Biochemist: The target is a LysR family transcriptional regulator from Hyphomicrobiales, possibly a single domain of it.

Target sequence: MIEPGARSRRRVVVDAARVVTFMGPELAVYGTPNMLFDVEMSCRDLLKESLGSDQDSVGVKVELTHSGAAVIGMGITIDVEVVAVQERTVTFSAAVLAGSSEIGKVIHQRAIVSTDRLKAKILRMLDELASSSVSEAP

Starting minibinder: GKLDASVSYDPKTNTLTIRLEYENFDPDDDDDFAFDPFIKFDDDGYFSVYYFSGGKLIEVVYKIKQ

This is the structural model for those sequences.
Amino acid sequence: MIEPGARSRRRVVVDAARVVTFMGPELAVYGTPNMLFDVEMSCRDLLKESLGSDQDSVGVKVELTHSGAAVIGMGITIDVEVVAVQERTVTFSAAVLAGSSEIGKVIHQRAIVSTDRLKAKILRMLDELASSSVSEAP
Amino acid sequence: GKLDASVSYDPKTNTLTIRLEYENFDPDDDDDFAFDPFIKFDDDGYFSVYYFSGGKLIEVVYKIKQ
Repeated sequence: MIEPGARSRRRVVVDAARVVTFMGPELAVYGTPNMLFDVEMSCRDLLKESLGSDQDSVGVKVELTHSGAAVIGMGITIDVEVVAVQERTVTFSAAVLAGSSEIGKVIHQRAIVSTDRLKAKILRMLDELASSSVSEAP
Repeated sequence: GKLDASVSYDPKTNTLTIRLEYENFDPDDDDDFAFDPFIKFDDDGYFSVYYFSGGKLIEVVYKIKQ
């Protein structure tokens, strides 16, 4: 099982897939949605190193503060640390830096799940959706 | 799995704070599950949180522009 104090560091470069443009295309910056996703994947991947092939995790809690900007071409560093471990959940603290400046902080909790159960739930959801759509067909 | 969400923005510090938490999630219950929530800004100054519940993508829209 993963233990408190486990760490990872990930680097990404801000590109057109990692920006928001709602303030205009000249003001494209690393988006809060992109920060959330990058942190969630960093935490998931760190935890996955300690899980068997039949387990994964899902995010169940986020507290994210986004306080600085980064433009296309800038490097983003995501530093993750496990700060608590319970029976089925792991809590992470993450710092997000653009260069040496901290632009985000995240507290994130992930629940450990069975991949077989998760797959079964997804397949059930898809079947229910298909059944609802077919009921309208001639 | 219902998701609780709150969003705030402080223009004095240019700081956005987001809190997302699934209520009553049980990873051992075959009828209860969650997927990672995600977020999106739109052009009208609305902030949307997306998550999956019961086989459906749920959108909760927040107005964060004051």

All structures and binding outcomes here are computed rather than measured.

What happens with glutamate in place of the binder's Leu20 and tyrosine in place of Phe41?

Structural biologist: Leu20 pairs its backbone with target Val62 and packs against it, while Phe41 rests on target Phe22, Thr32 and Pro33. The variant ranks lower and cannot be placed reliably on the target. Adding polarity at these largely nonpolar contacts may be the cost.

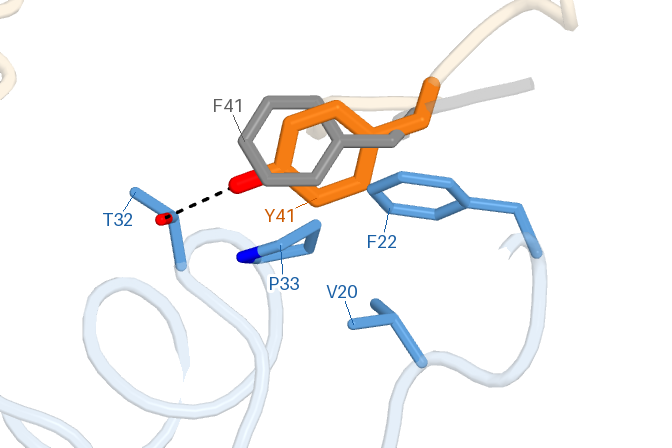
Tyrosine in place of Phe41 near target Val20, Phe22, Thr32 and Pro33, with the old side chain gray, the new orange and target residues blue. Here and below, any dashes link polar atoms that lie close in one sampled model; only those that persist from model to model count as bonds in the text.

Biochemist: And asparagine in place of both Arg19 and Asp42?

Structural biologist: Arg19 forms a salt bridge with target Glu63, and Asp42 grazes target Phe22. The pair is predicted to be tolerated, without gain, so neither stays. Asn19 only brushes Glu63, but binder Phe52 gains packing on target Met125, perhaps compensating.

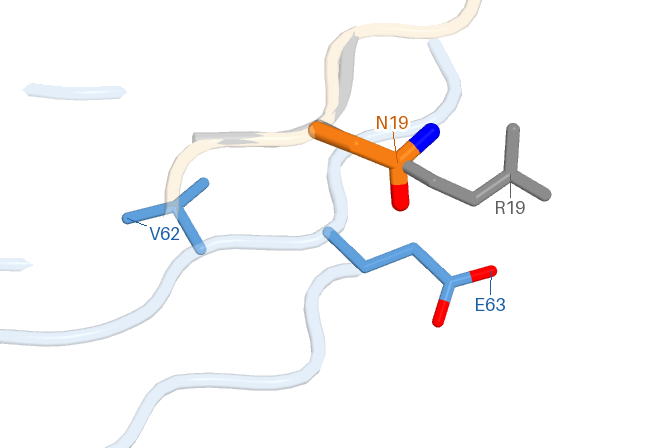
Asparagine in place of Arg19, with target Val62 and Glu63.

Biochemist: Valine in place of Ile18, with arginine in place of Glu59?

Structural biologist: Ile18 makes a backbone hydrogen bond with target Leu64; Glu59 has no lasting contact. This variant is expected to enhance affinity and becomes the working design. Val18 keeps the bond and packs on Leu64, and Phe52 meets target Met125. Arg59 stays off the target, though either swap could be responsible.

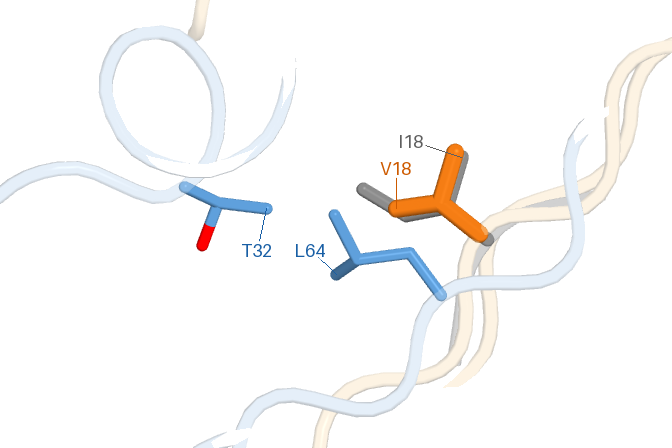
Valine in place of Ile18, with target Thr32 and Leu64.

Biochemist: What about asparagine in place of Phe33?

Structural biologist: That loop residue lies against the target's helical Leu118, Lys121 and Met125. The ranking hardly moves, and Phe33 stays. Asn33 merely skims Lys121, so the ring's packing appears dispensable here.

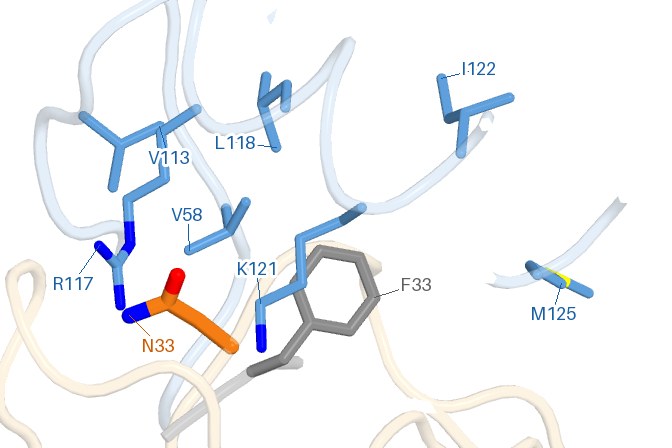
Asparagine in place of Phe33, with target residues including Leu118, Lys121 and Met125.

Biochemist: Phenylalanine in place of Leu57?

Structural biologist: Leu57 sits on a strand, with no stable hold on the target. The swap is predicted to be advantageous and joins the working design. Phe57 has no stable contact either, although binder Asp28 gains a salt bridge with target Arg117. The benefit may be indirect.

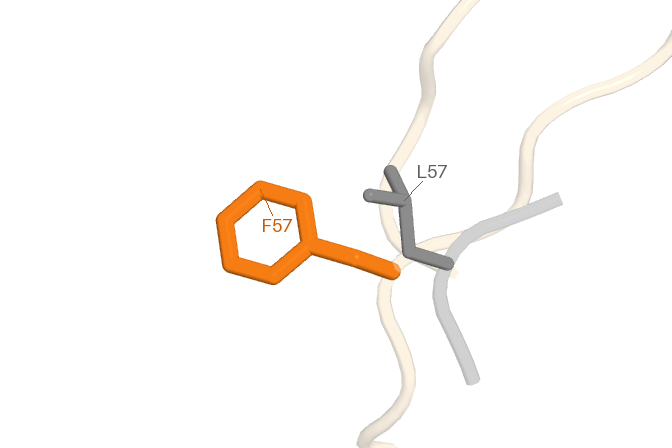
Phenylalanine in place of Leu57, with no target residue near enough to draw.

Biochemist: Lysine in place of Asp36, and methionine in place of Phe38?

Structural biologist: Asp36 forms a salt bridge with target Arg110 and a hydrogen bond to the target's Gly59 backbone, despite lying near target Glu40, another acid. Phe38 makes no regular contact. Predicted affinity falls sharply. Lys36 loses both bonds and Met38 adds nothing; a positive charge may sit badly near Arg110.

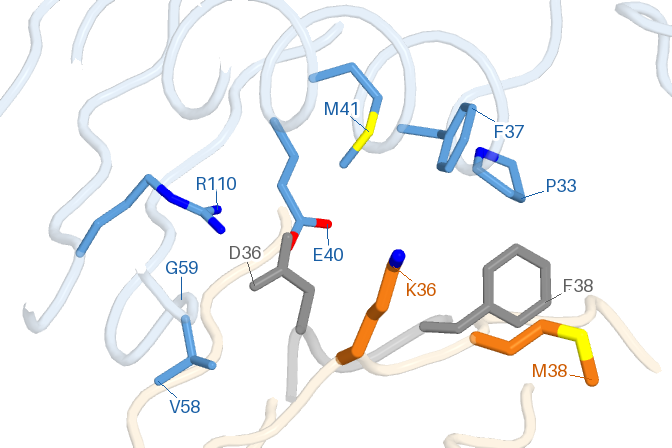
Lysine in place of Asp36 and methionine in place of Phe38, with target residues including Glu40, Gly59 and Arg110.

Biochemist: Isoleucine in place of Val18, plus proline in place of Ala34?

Structural biologist: Val18 bonds to and packs on target Leu64, and Ala34 grazes target Val58. Together the swaps rank lower. Ile18 adds packing on target Thr32 and Pro34 settles against Val58, so the contacts don't explain the drop.

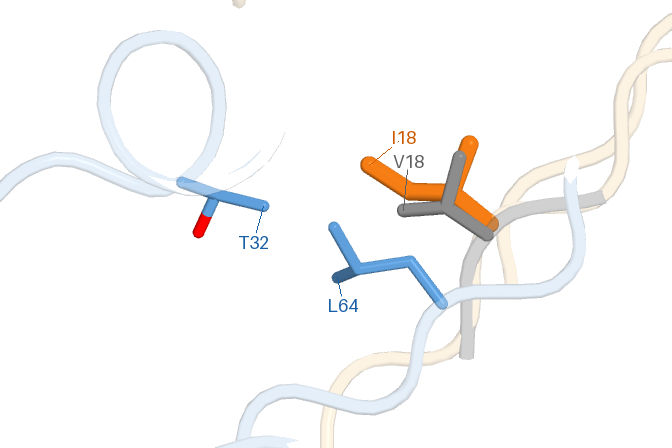
Isoleucine in place of Val18, with target Thr32 and Leu64.

Biochemist: And isoleucine in place of Val18 alone?

Structural biologist: From that same contact with Leu64, the swap is predicted to be tolerated, with no advantage, so valine stays. Ile18 again reaches target Thr32, while Asp28 loses its bridge to target Arg117. Either branched side chain seems to fit, which suggests the preceding drop involves the proline.

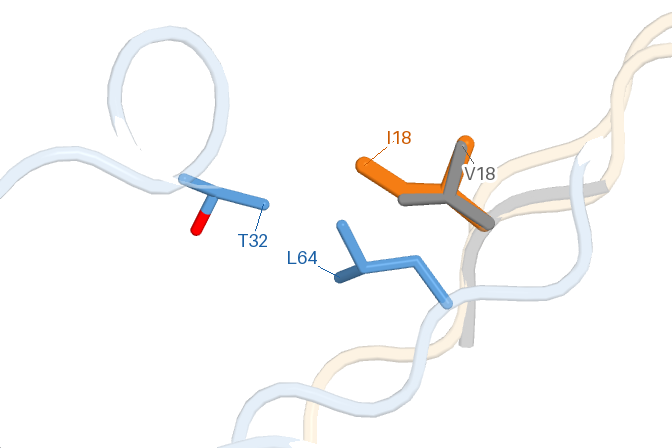
Isoleucine in place of Val18, beside target Thr32 and Leu64.

Biochemist: Methionine in place of Phe35, with threonine in place of Ile39?

Structural biologist: Phe35 lightly touches target Val58, and Ile39 packs on target Pro33. These swaps are expected to reduce affinity. Met35 remains marginal, Thr39 still meets Pro33, and nearby binder rings gain packing. A less hydrophobic loop may be to blame, but the contacts leave that open.

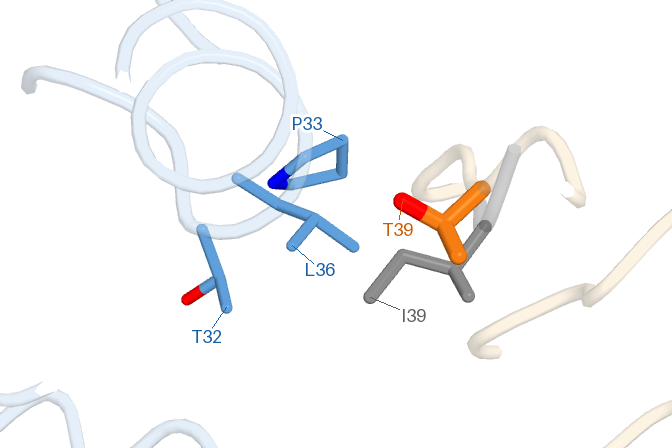
Threonine in place of Ile39, with target Thr32, Pro33 and Leu36.

Biochemist: Glutamate in place of Leu20, with lysine in place of Glu21?

Structural biologist: Leu20 pairs with and packs on target Val62; Glu21 lies against target Lys61. The combination is predicted to be severely damaging. Glu20 keeps the backbone bond but loses the packing, and Lys21 still rests on Lys61. A charge beside valine and two neighboring lysines are both plausible penalties.

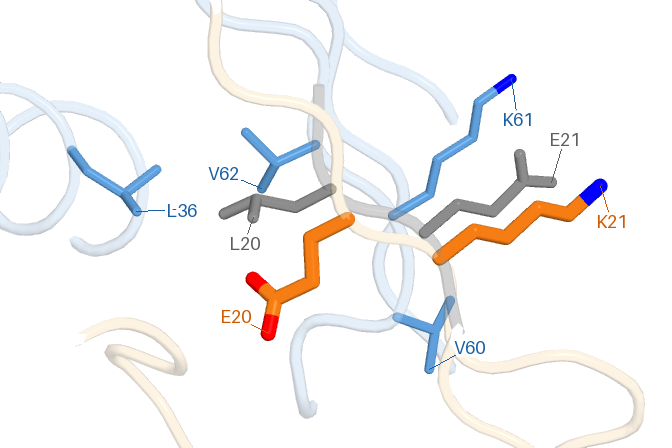
Glutamate in place of Leu20 and lysine in place of Glu21, with target Leu36, Val60, Lys61 and Val62.

Biochemist: Threonine in place of Asp36?

Structural biologist: Asp36 bonds to the target's Arg110 and Gly59, close to Glu40. Threonine ranks lower. It hydrogen-bonds to Glu40 and removes the repulsion, but apparently that cannot repay the loss of the aspartate's bonds.

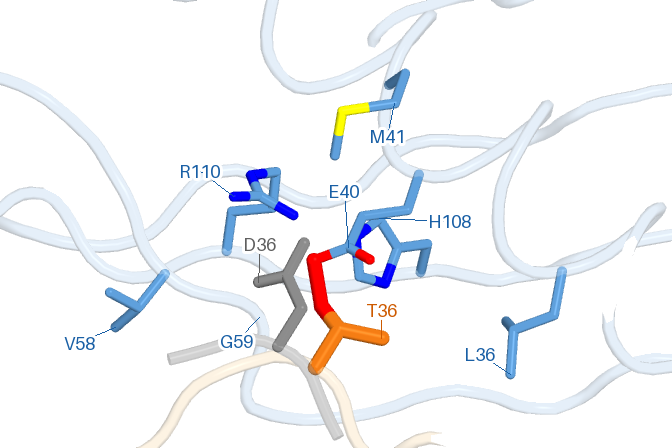
Threonine in place of Asp36, with target residues including Glu40, Gly59 and Arg110.

Biochemist: Alanine in place of Leu16, and tyrosine in place of Phe35?

Structural biologist: Leu16 pairs its backbone with target His66, and Phe35 skims target Val58. The variant is expected to reduce affinity. Ala16 keeps the pairing and Tyr35 brushes target Gly59, but binder Thr17 loses its packing on target Thr65. Alanine may support the strand less well, though the tyrosine could also matter.

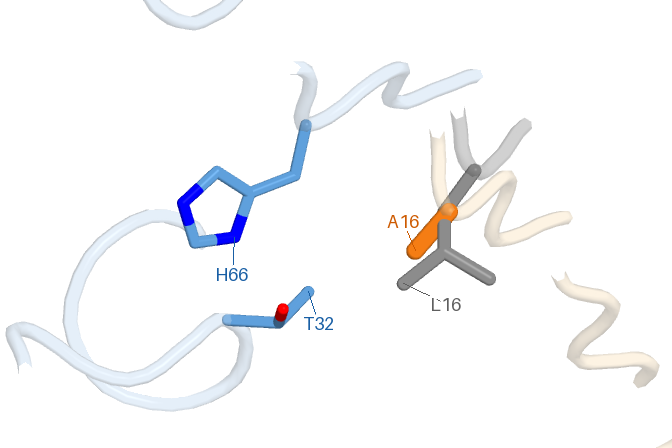
Alanine in place of Leu16, with target Thr32 and His66.

Biochemist: Glutamate in place of Arg19, with histidine in place of Phe41?

Structural biologist: Arg19 bridges to target Glu63, and Phe41 covers target Thr32 and Pro33. This ranks far lower. Glu19 loses the bridge and may be repelled by Glu63. His41 packs on target Phe22 and Pro33, but its polarity could add to the cost.

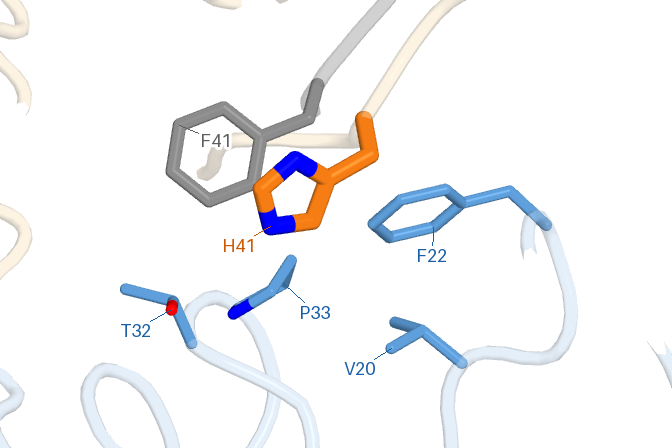
Histidine in place of Phe41, with target Val20, Phe22, Thr32 and Pro33.

Biochemist: Proline in place of Ala34, with leucine in place of Ile39?

Structural biologist: Ala34 just reaches target Val58, and Ile39 sits on target Pro33. The pair is predicted to be advantageous, and both enter the working design. Pro34 packs on Val58 and Leu39 keeps Pro33. Binder Phe25 and Asp26 now engage target Lys121, and Phe35 meets target Val60, though Asp28 loses its salt bridge. The loop seems to resettle. Since proline fares worse alongside Ile18, its value probably depends on context.

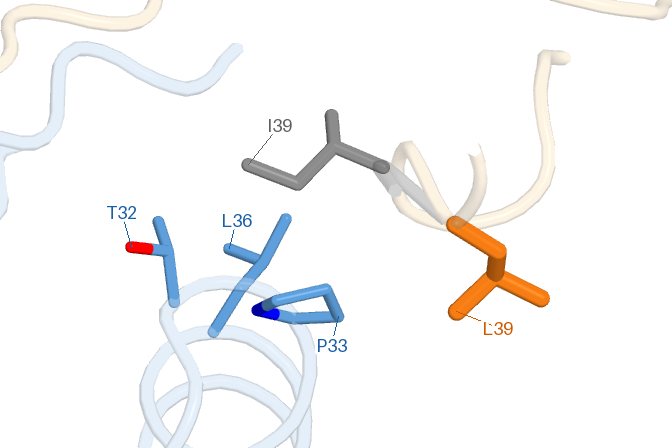
Leucine in place of Ile39, with target Thr32, Pro33 and Leu36.

Biochemist: Lysine in place of Arg19, and leucine in place of Tyr46?

Structural biologist: Arg19 has its bridge to target Glu63, while Tyr46 makes no persistent contact. A large reduction in affinity is expected. Lys19 touches Glu63 without bridging, Leu46 stays off the target, and the loop's new contacts with target Lys121 and Val60 vanish. Either swap might shift the fit.

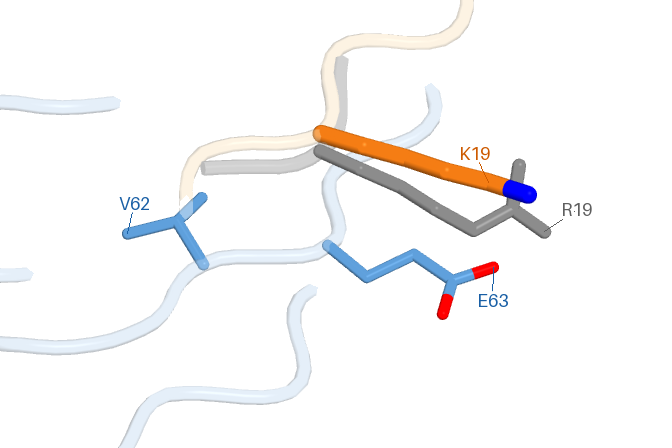
Lysine in place of Arg19, with target Val62 and Glu63.

Biochemist: Threonine in place of Asp36, with tyrosine in place of Phe52?

Structural biologist: Asp36 has no firm contact in this working design, whereas Phe52 lies on the target's helical Arg124, Met125 and Glu128. The variant ranks lower. Thr36 packs on target Glu40, and Tyr52 retains only Met125. The hydroxyl may unseat the ring, but threonine is already suspect.

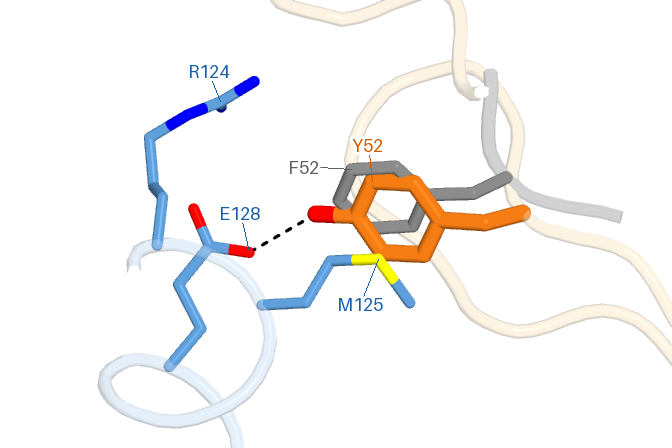
Tyrosine in place of Phe52, with target Arg124, Met125 and Glu128.

Biochemist: Isoleucine in place of Leu20, again with tyrosine in place of Phe52?

Structural biologist: Leu20 pairs with target Val62, and Phe52 spans the same helix patch. The swaps are predicted to be damaging. Ile20 preserves the backbone bond, while Tyr52 keeps Met125 and Glu128 but misses Arg124. That again points toward tyrosine without isolating it.

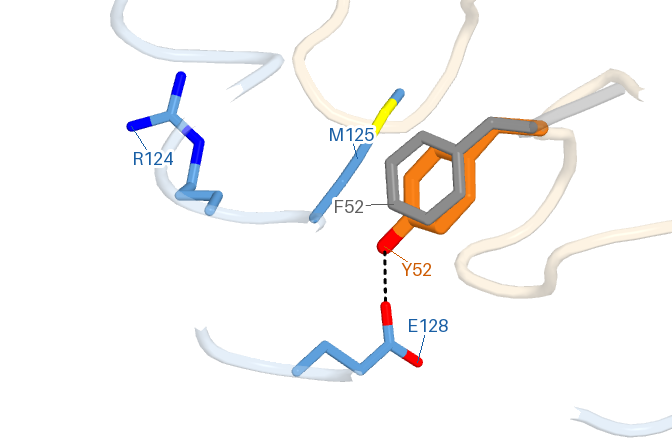
Tyrosine in place of Phe52, beside target Arg124, Met125 and Glu128.

Biochemist: Lysine in place of Arg19 by itself?

Structural biologist: Arg19 both packs on and bridges to target Glu63. The swap ranks far lower, so lysine alone suffices for a large predicted loss. The bridge disappears, and binder Phe25, Asp26 and Asp29 release target Lys121. Arginine's forked tip may suit Glu63 better, yet the asparagine variant is tolerated without a bridge in the starting design, so that cannot be the whole explanation.

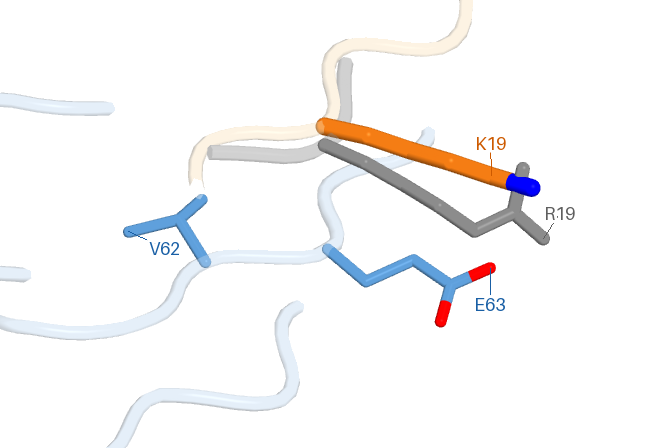
Lysine in place of Arg19, beside target Val62 and Glu63.

Biochemist: Lysine in place of Arg19 together with tyrosine in place of Phe52?

Structural biologist: The originals hold target Glu63 and the Arg124, Met125 and Glu128 patch, respectively. The pair is expected to reduce affinity greatly. Lys19 hardly reaches Glu63, and Tyr52 shifts to target Lys121 and Met125. The lysine could account for much of this.

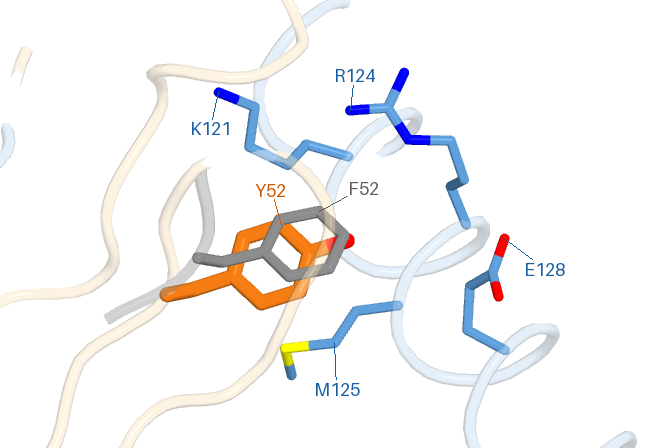
Tyrosine in place of Phe52, with target Lys121, Arg124, Met125 and Glu128.

Biochemist: Which design comes out best?

Structural biologist: The one carrying Val18, Pro34, Leu39, Phe57 and Arg59. It ranks far higher than the start, with a confidently predicted interface.

Its sequence is: GKLDASVSYDPKTNTLTVRLEYENFDPDDDDDFPFDPFLKFDDDGYFSVYYFSGGKFIRVVYKIKQ

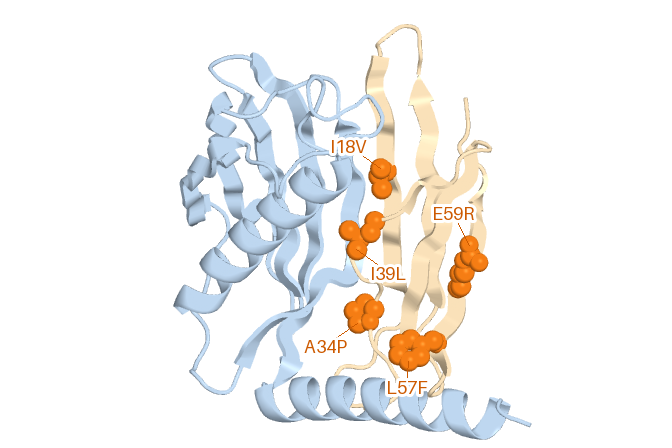
The final complex, with the target pale blue, the binder pale orange and side chains that differ from the start as orange spheres.

Biochemist: What does this target want from a binder?

Structural biologist: The predictions favor a strand whose residues 16, 18, 20 and 22 pair by backbone with target His66, Leu64, Val62 and Val60. Along it, they favor leucine at 16 and 20, valine or isoleucine at 18, and arginine at 19 facing target Glu63.

In the binder's loop, Phe25 covers target Val58, Val60, Ala111 and Val113, while aspartates meet target Arg117, Lys121 and Arg124. Nonpolar Pro34, Phe35 and Leu39 rest on target Val58, Val60 and Pro33, respectively. Phe52 and, in the final model, Phe57 flank target Met125, and binder Lys56 bridges to target Glu128.

The predictions argue most directly against lysine at 19 and threonine at 36. From paired swaps only, they also disfavor glutamate at 19 or 20, lysine at 21 or 36, and more polar rings at 35, 41 or 52.